Designing a minibinder against a bacterial HU protein

A phenylalanine stands out from one of the helices at this site, with more aromatic rings on the strands beside it. It belongs to our target, an HU family DNA-binding protein from a Myxococcales bacterium. All the structures and binding outcomes we discuss come from computation, not measurement.

Here is the target: MTRKELVTALRDRIAEGEFGPELALLRRSDIAALLDLTFETIGEAIAADGRFSLPGFGTFTAKTIPARPGRNPRTGEAIMIGEQRSIAFKPSDRLKGL

And here is the starting binder, with three helices and 69 residues: SNMEKALEKFSAKDFRNAFRQMGDETIAEIEQAAKDGKISPEEAKGRIDLVTIFAAAGMEFFAEQEKKQ

A model of the two together, with the target as the first chain:
Amino acid sequence: MTRKELVTALRDRIAEGEFGPELALLRRSDIAALLDLTFETIGEAIAADGRFSLPGFGTFTAKTIPARPGRNPRTGEAIMIGEQRSIAFKPSDRLKGL
Amino acid sequence: SNMEKALEKFSAKDFRNAFRQMGDETIAEIEQAAKDGKISPEEAKGRIDLVTIFAAAGMEFFAEQEKKQ
Repeated sequence: MTRKELVTALRDRIAEGEFGPELALLRRSDIAALLDLTFETIGEAIAADGRFSLPGFGTFTAKTIPARPGRNPRTGEAIMIGEQRSIAFKPSDRLKGL
Repeated sequence: SNMEKALEKFSAKDFRNAFRQMGDETIAEIEQAAKDGKISPEEAKGRIDLVTIFAAAGMEFFAEQEKKQ
């Protein structure tokens, strides 16, 4: 599914009255902007707070792996592996069906 | 902007991978719950469709941010 297809699918569901008649006036461009703002806000929250949680769905959590010694695999030379950061997601029990 | 500050802490690829991992691992858990009889196949399909759409949309957004990085 592409972003354009998702925007169209969301618009069609809103037009079917899922969120009430006031939202049925939203255009595809409005929905596209809301999607972009949603993902931007999620990214900002993870970076700023170290997590983003949506009840009933799940939680993104920032993880930090400290700097550590390592080796260049091509040359065998000792190097310092810098701090590494990652983001993990844990689904809620409700989303998993438990 | 706040997104530029976020991309200084985590790359766009880090965020994109987070949504990919969310899709892959959550779908596997939902499929296992259906195999265990904890949810119906119809309920599992609905949740898998939701997770697939959200993961794909998030990955696409952060792929666009990666181009700007």

That phenylalanine is the target's Phe39, and its aromatic neighbours are Phe57 and Phe60. Edits are always in the binder, and the residues they touch are the target's. We build each mutant on the best design so far, the reference, and compare the two.

We begin with Ala18Val, in the second helix, where alanine rests against the target's Phe60 and Ile87. The edit is predicted to be tolerated, with no real change. Valine keeps those partners and reaches Ala88, while the binder's Gln21 loses a backbone hydrogen bond to Phe89. There seems to be room for a little more bulk, but no reward.

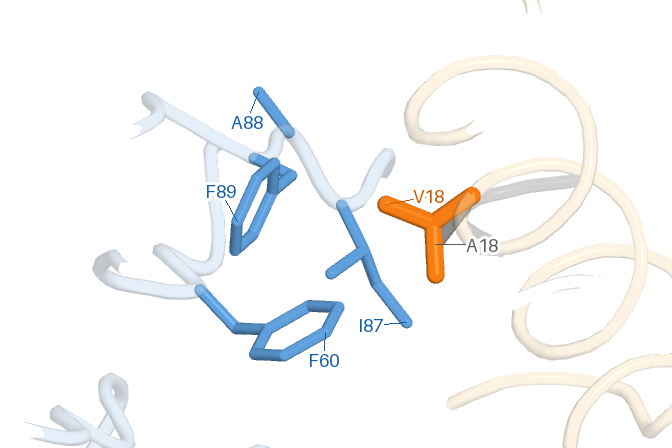
Ala18Val by Phe60, Ile87 and Ala88, with the old side chain gray, the new one orange and target residues blue. Throughout, dashed lines are the polar contacts of just the one model drawn; the discussion ignores those that don't recur across predictions.

Next we pair Phe19Tyr with Phe54Tyr. Both rings lie on the target's Phe39, the first also touching Phe60 and the second Phe57. In silico, this mutant matches the reference. The tyrosines keep the same partners, so the rings probably do the work and the hydroxyls add little.

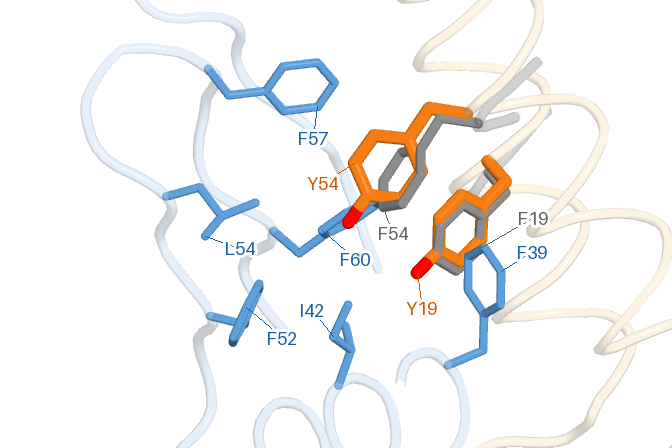
Phe19Tyr and Phe54Tyr among the target's Phe39, Phe57 and Phe60.

Now take Gln21Thr with Phe62Leu. The glutamine hydrogen-bonds to the target's backbone at Phe89, and the third-helix phenylalanine leans on Phe39. The result is a large predicted loss, with no reliable placement of the binder. Both side chains shrink and may fall short of their partners, but we cannot apportion the blame.

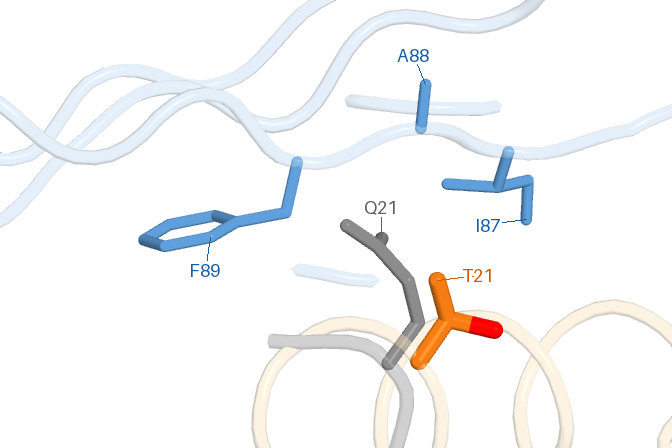
Gln21Thr beside the target's Ile87, Ala88 and Phe89.

Phe15Ile replaces a second-helix ring that spans the target's Gly43, Ile46 and Ile87. This mutant is expected to be a weaker binder. Isoleucine holds only Ile87, and the binder's Lys9 and Gln21 lose hydrogen bonds. Glycine leaves an opening on a helix surface, which a broad ring likely fills better than a short, branched chain.

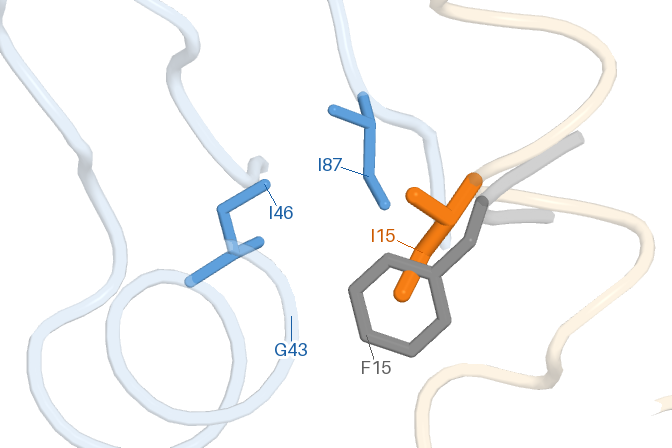
Phe15Ile with the target's Gly43, Ile46 and Ile87.

Ile30Pro alters a second-helix residue that only grazes the target's Leu95 and Lys96. It underperforms in silico. Proline makes no lasting contact, and the salt bridge from the binder's Glu29 to Lys96 disappears. Losing isoleucine's bulk may unsettle this region, and proline also tends to disrupt helices.

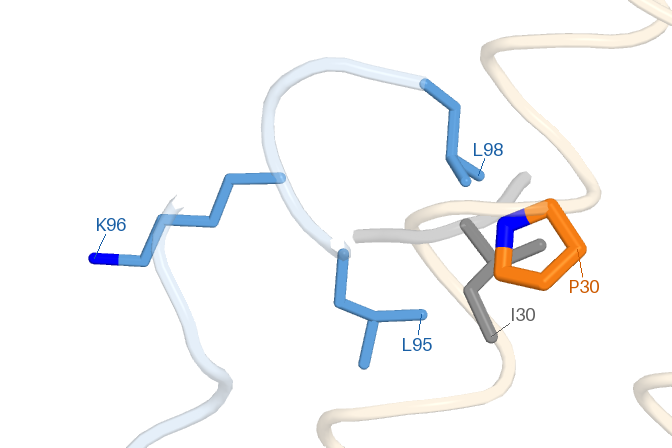
Ile30Pro near the target's Leu95, Lys96 and Leu98.

Consider Ala18Phe together with Ile30Tyr, changing the alanine on Phe60 and Ile87 and the isoleucine skirting Leu95 and Lys96. The pair is predicted to be severely damaging, and no dependable complex emerges. A ring may overfill the space that accepted valine at position 18, though the tyrosine could equally be responsible.

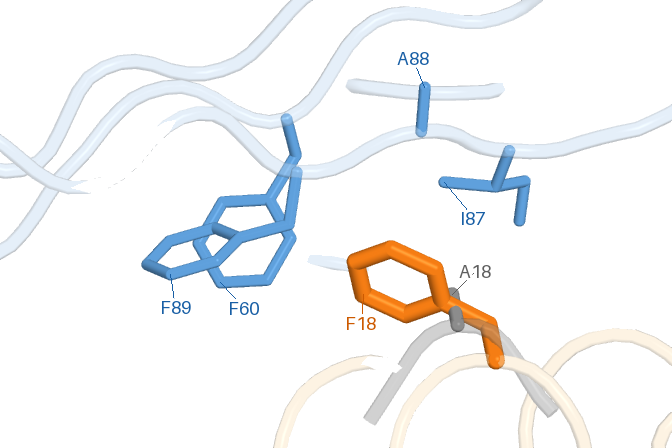
Ala18Phe against the target's Phe60, Ile87, Ala88 and Phe89.

In the third helix, Phe61Leu swaps a ring lying across the target's Asp36, Phe39 and Glu40. We see neither a predicted gain nor a loss. Leucine covers the same residues while contacts shift along the binder's first helix. Apparently a sizeable nonpolar group suffices, aromatic or not.

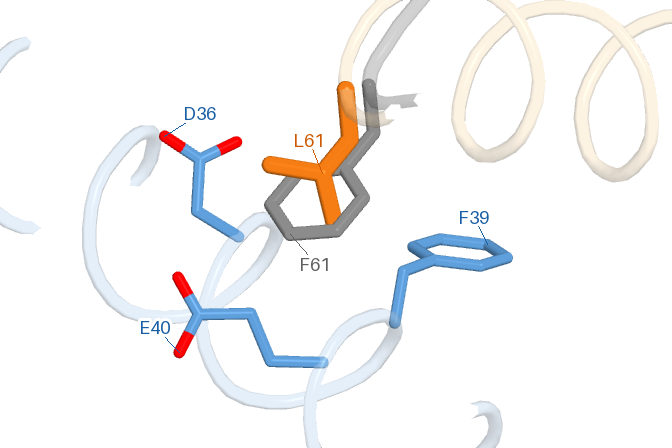
Phe61Leu over the target's Asp36, Phe39 and Glu40.

Phe19Asp comes with Glu29Met, both in the second helix. The phenylalanine sits on Phe39 and Phe60, and the glutamate forms its salt bridge with Lys96. We expect a weaker binder from this combination. Methionine spreads over Pro91, Leu95 and Lys96, but aspartate hardly reaches either ring. A charge in that oily patch is the likelier cost, though neither edit is tested alone.

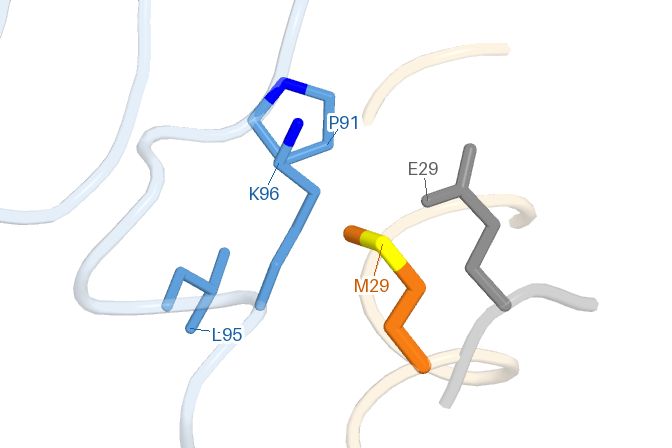
Glu29Met with the target's Pro91, Leu95 and Lys96.

Then we have Ala33Gly and Phe61Tyr. The second-helix alanine just brushes Lys96, and the phenylalanine covers Asp36, Phe39 and Glu40. Together they are predicted to be tolerated, without benefit. Glycine drifts out of contact, while tyrosine keeps the old ring's partners, which presumably preserves what matters.

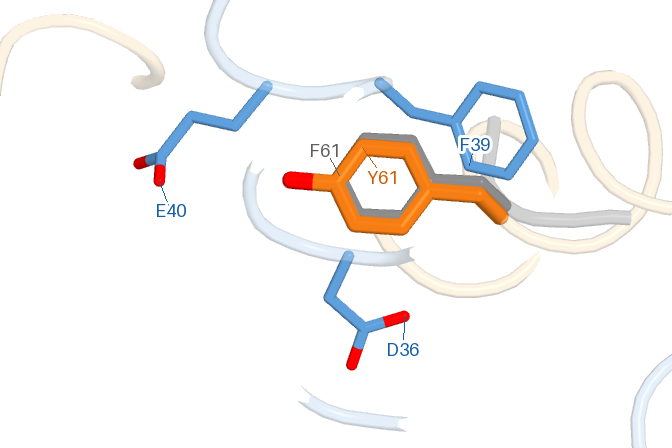
Phe61Tyr beside the target's Asp36, Phe39 and Glu40.

Ala57Val enlarges a third-helix residue facing the target's Phe39. It performs on a par with the reference in silico. Valine additionally reaches Arg3 and Leu6, but the binder's Phe62 slips off Phe39, so the changes may cancel.

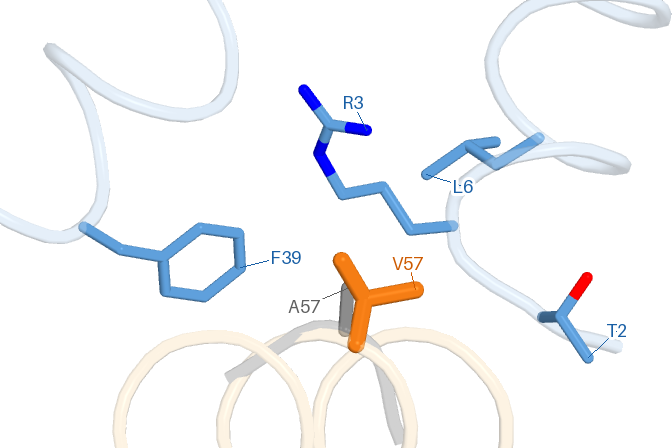
Ala57Val among the target's Thr2, Arg3, Leu6 and Phe39.

With Ile30Gln we return to the isoleucine at the fringe of Leu95 and Lys96. This gives a predicted loss. Glutamine only skims Leu95, the binder's Glu29 loses its salt bridge, and its Thr26 leaves Pro91 and Leu95. Since glutamine suits helices, helix breaking cannot be the whole story here. Isoleucine may instead support the binder's own packing and so position its neighbours.

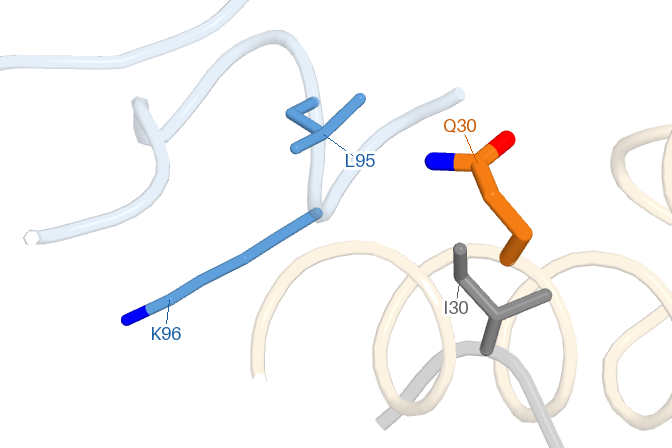
Ile30Gln next to the target's Leu95 and Lys96.

Ala6Tyr changes a first-helix residue hovering near the target's Gly43, Glu44 and Ala47, and its companion Phe61Arg replaces the ring on Asp36, Phe39 and Glu40. The mutant underperforms the reference in silico. Yet tyrosine settles onto the alanine's neighbours, and arginine forms a salt bridge with Glu40. The cost may lie elsewhere: the binder's Ala18 and Met22 lose Phe60 and Phe57 respectively, and its Glu64 approaches the like-charged Asp36.

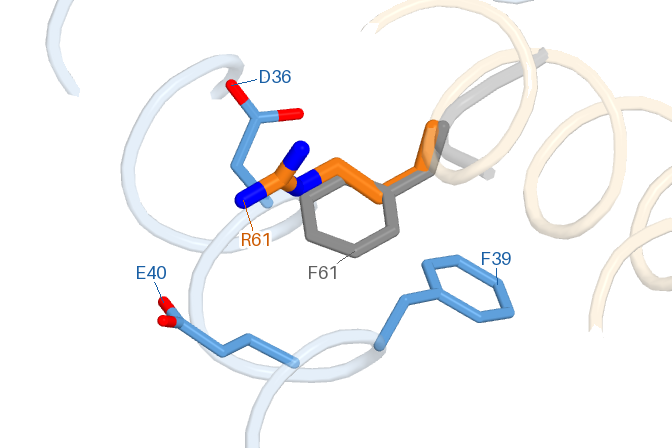
Phe61Arg with the target's Asp36, Phe39 and Glu40.

Now Asp14Tyr joins Gly58Gln. The second-helix aspartate lightly touches Arg85 and Ile87, and the third-helix glycine lies just off Phe39. This is expected to be a far weaker binder, and it finds no convincing position on the target. Perhaps glycine's place has no room for a side chain, but the tyrosine remains a suspect too.

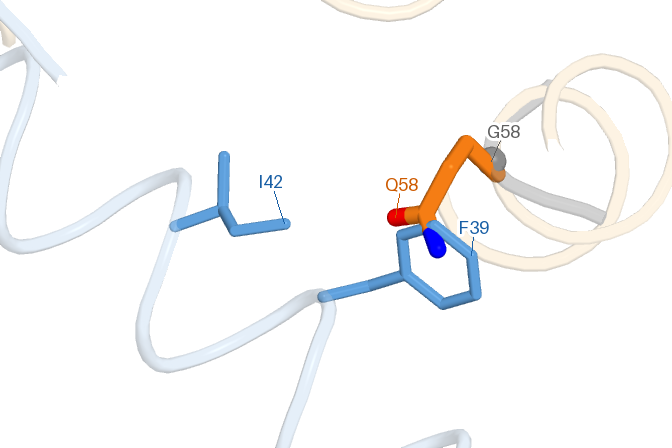
Gly58Gln by the target's Phe39 and Ile42, with the mutant overlaid on the reference's pose.

Glu29Ile is paired with Lys38Arg. The glutamate is the salt-bridge partner of Lys96, and the lysine, in a binder loop, rests on the target's terminal Leu98. Here we get a predicted gain, and this mutant becomes the reference, carrying both edits forward. Isoleucine lies against Pro91, Leu95 and Lys96, while arginine keeps Leu98 and hydrogen-bonds to its backbone. Nonpolar cover, like that methionine offered earlier, may outweigh an exposed salt bridge, though either edit could supply the gain.

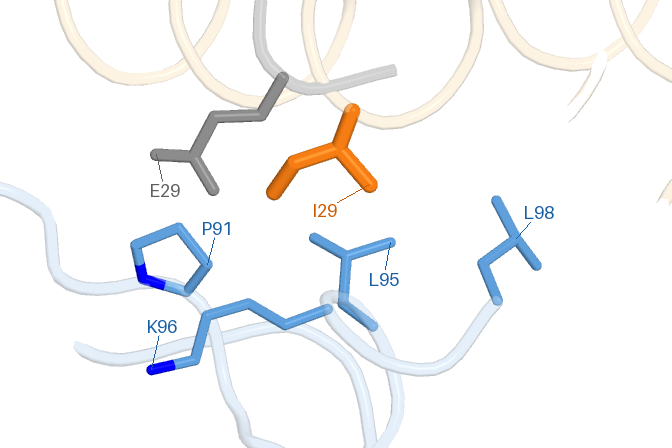
Glu29Ile among the target's Pro91, Leu95, Lys96 and Leu98.

Gln21Arg and Glu60Gln both change backbone hydrogen bonders: the glutamine binds at Phe89, and the third-helix glutamate at Arg3, where it also packs. The predicted effect is neutral. Arginine bonds to the backbone of Ile87 instead, and the new glutamine keeps the Arg3 bond. Long polar side chains seem able to substitute at these edges.

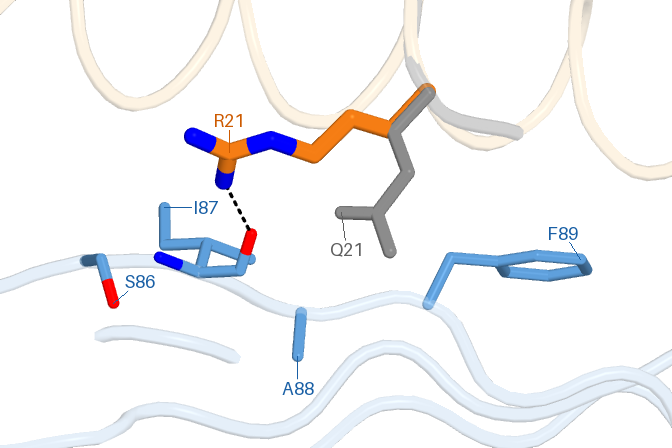
Gln21Arg along the target's strand from Ser86 to Phe89.

Glu60Arg reverses the charge of that same glutamate on the target's Arg3. It is predicted to be tolerated, leaving the reference in place. Arginine loses the hydrogen bond and makes only glancing contact with Met1, Thr2 and Arg3, which suggests the bond contributes little.

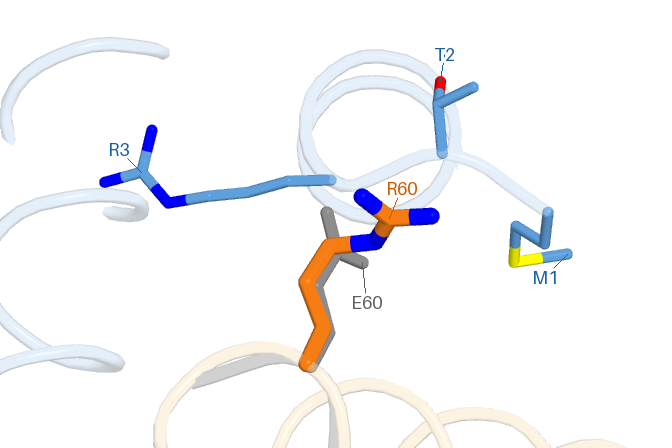
Glu60Arg near the target's Met1, Thr2 and Arg3.

Take Glu25Tyr with Phe61Asn. The second-helix glutamate scarcely meets Phe89 and Pro91, while the phenylalanine spans Asp36, Phe39 and Glu40. The predicted loss is large. Tyrosine packs onto Phe89 and Pro91, but asparagine retains only Phe39. Given that leucine and tyrosine served at position 61, lost nonpolar bulk is a plausible cause, although the pairing leaves it unproven.

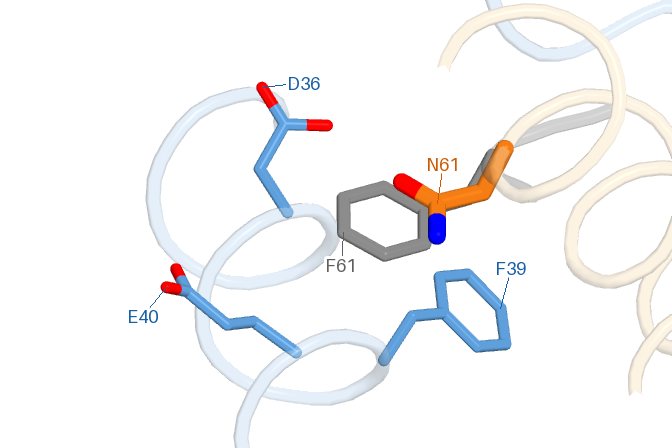
Phe61Asn facing the target's Asp36, Phe39 and Glu40.

Ile53Leu moves a branch point in a third-helix side chain that touches the target's Met1 and Leu6. The edit is predicted to be advantageous, and we keep it. Leucine holds Leu6 and exchanges Met1 for Glu5, while the binder's Ala56 meets Thr2. Leucine's shape and greater helix preference may seat this stretch better against the target's first helix.

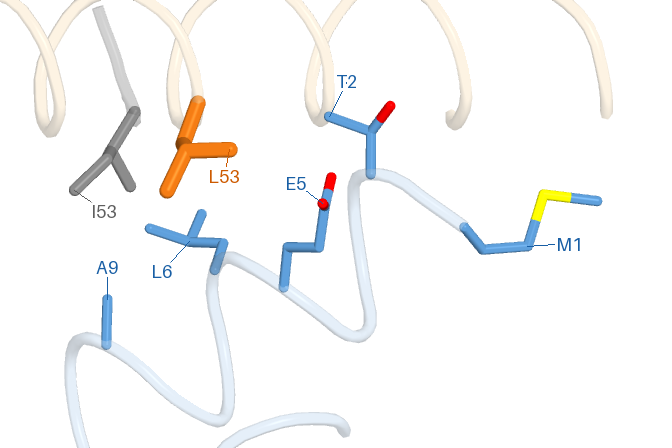
Ile53Leu with the target's Met1, Thr2, Glu5, Leu6 and Ala9.

Our best design therefore carries Glu29Ile, Lys38Arg and Ile53Leu. It has a confidently modelled interface and is expected to be a much stronger binder than the start.

Its sequence is: SNMEKALEKFSAKDFRNAFRQMGDETIAIIEQAAKDGRISPEEAKGRIDLVTLFAAAGMEFFAEQEKKQ

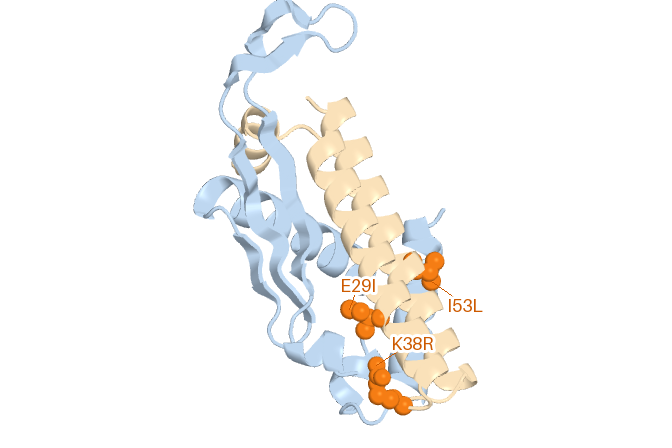
The final complex, with the target pale blue, the binder pale orange and the changed side chains as orange spheres.

So what does this target want? The predictions favor a nonpolar centre over its Phe39, Phe57 and Phe60, with rings at binder positions 19 and 54, a small residue at 18 and a sizeable hydrophobic one at 61. Position 15 prefers phenylalanine to isoleucine against the target's Gly43 and Ile46. At the flanks, they favor leucine at 53, and isoleucine at 29 together with arginine at 38 along the target's tail. Position 60 is permissive, and 21 accepts long polar side chains.

They argue against proline or glutamine in place of the binder's Ile30, little as it touches the target. More tentatively, since these edits come in pairs, avoid aspartate at 19, arginine or asparagine at 61, added bulk at 58, a ring at 18, and shortening 21 and 62 together.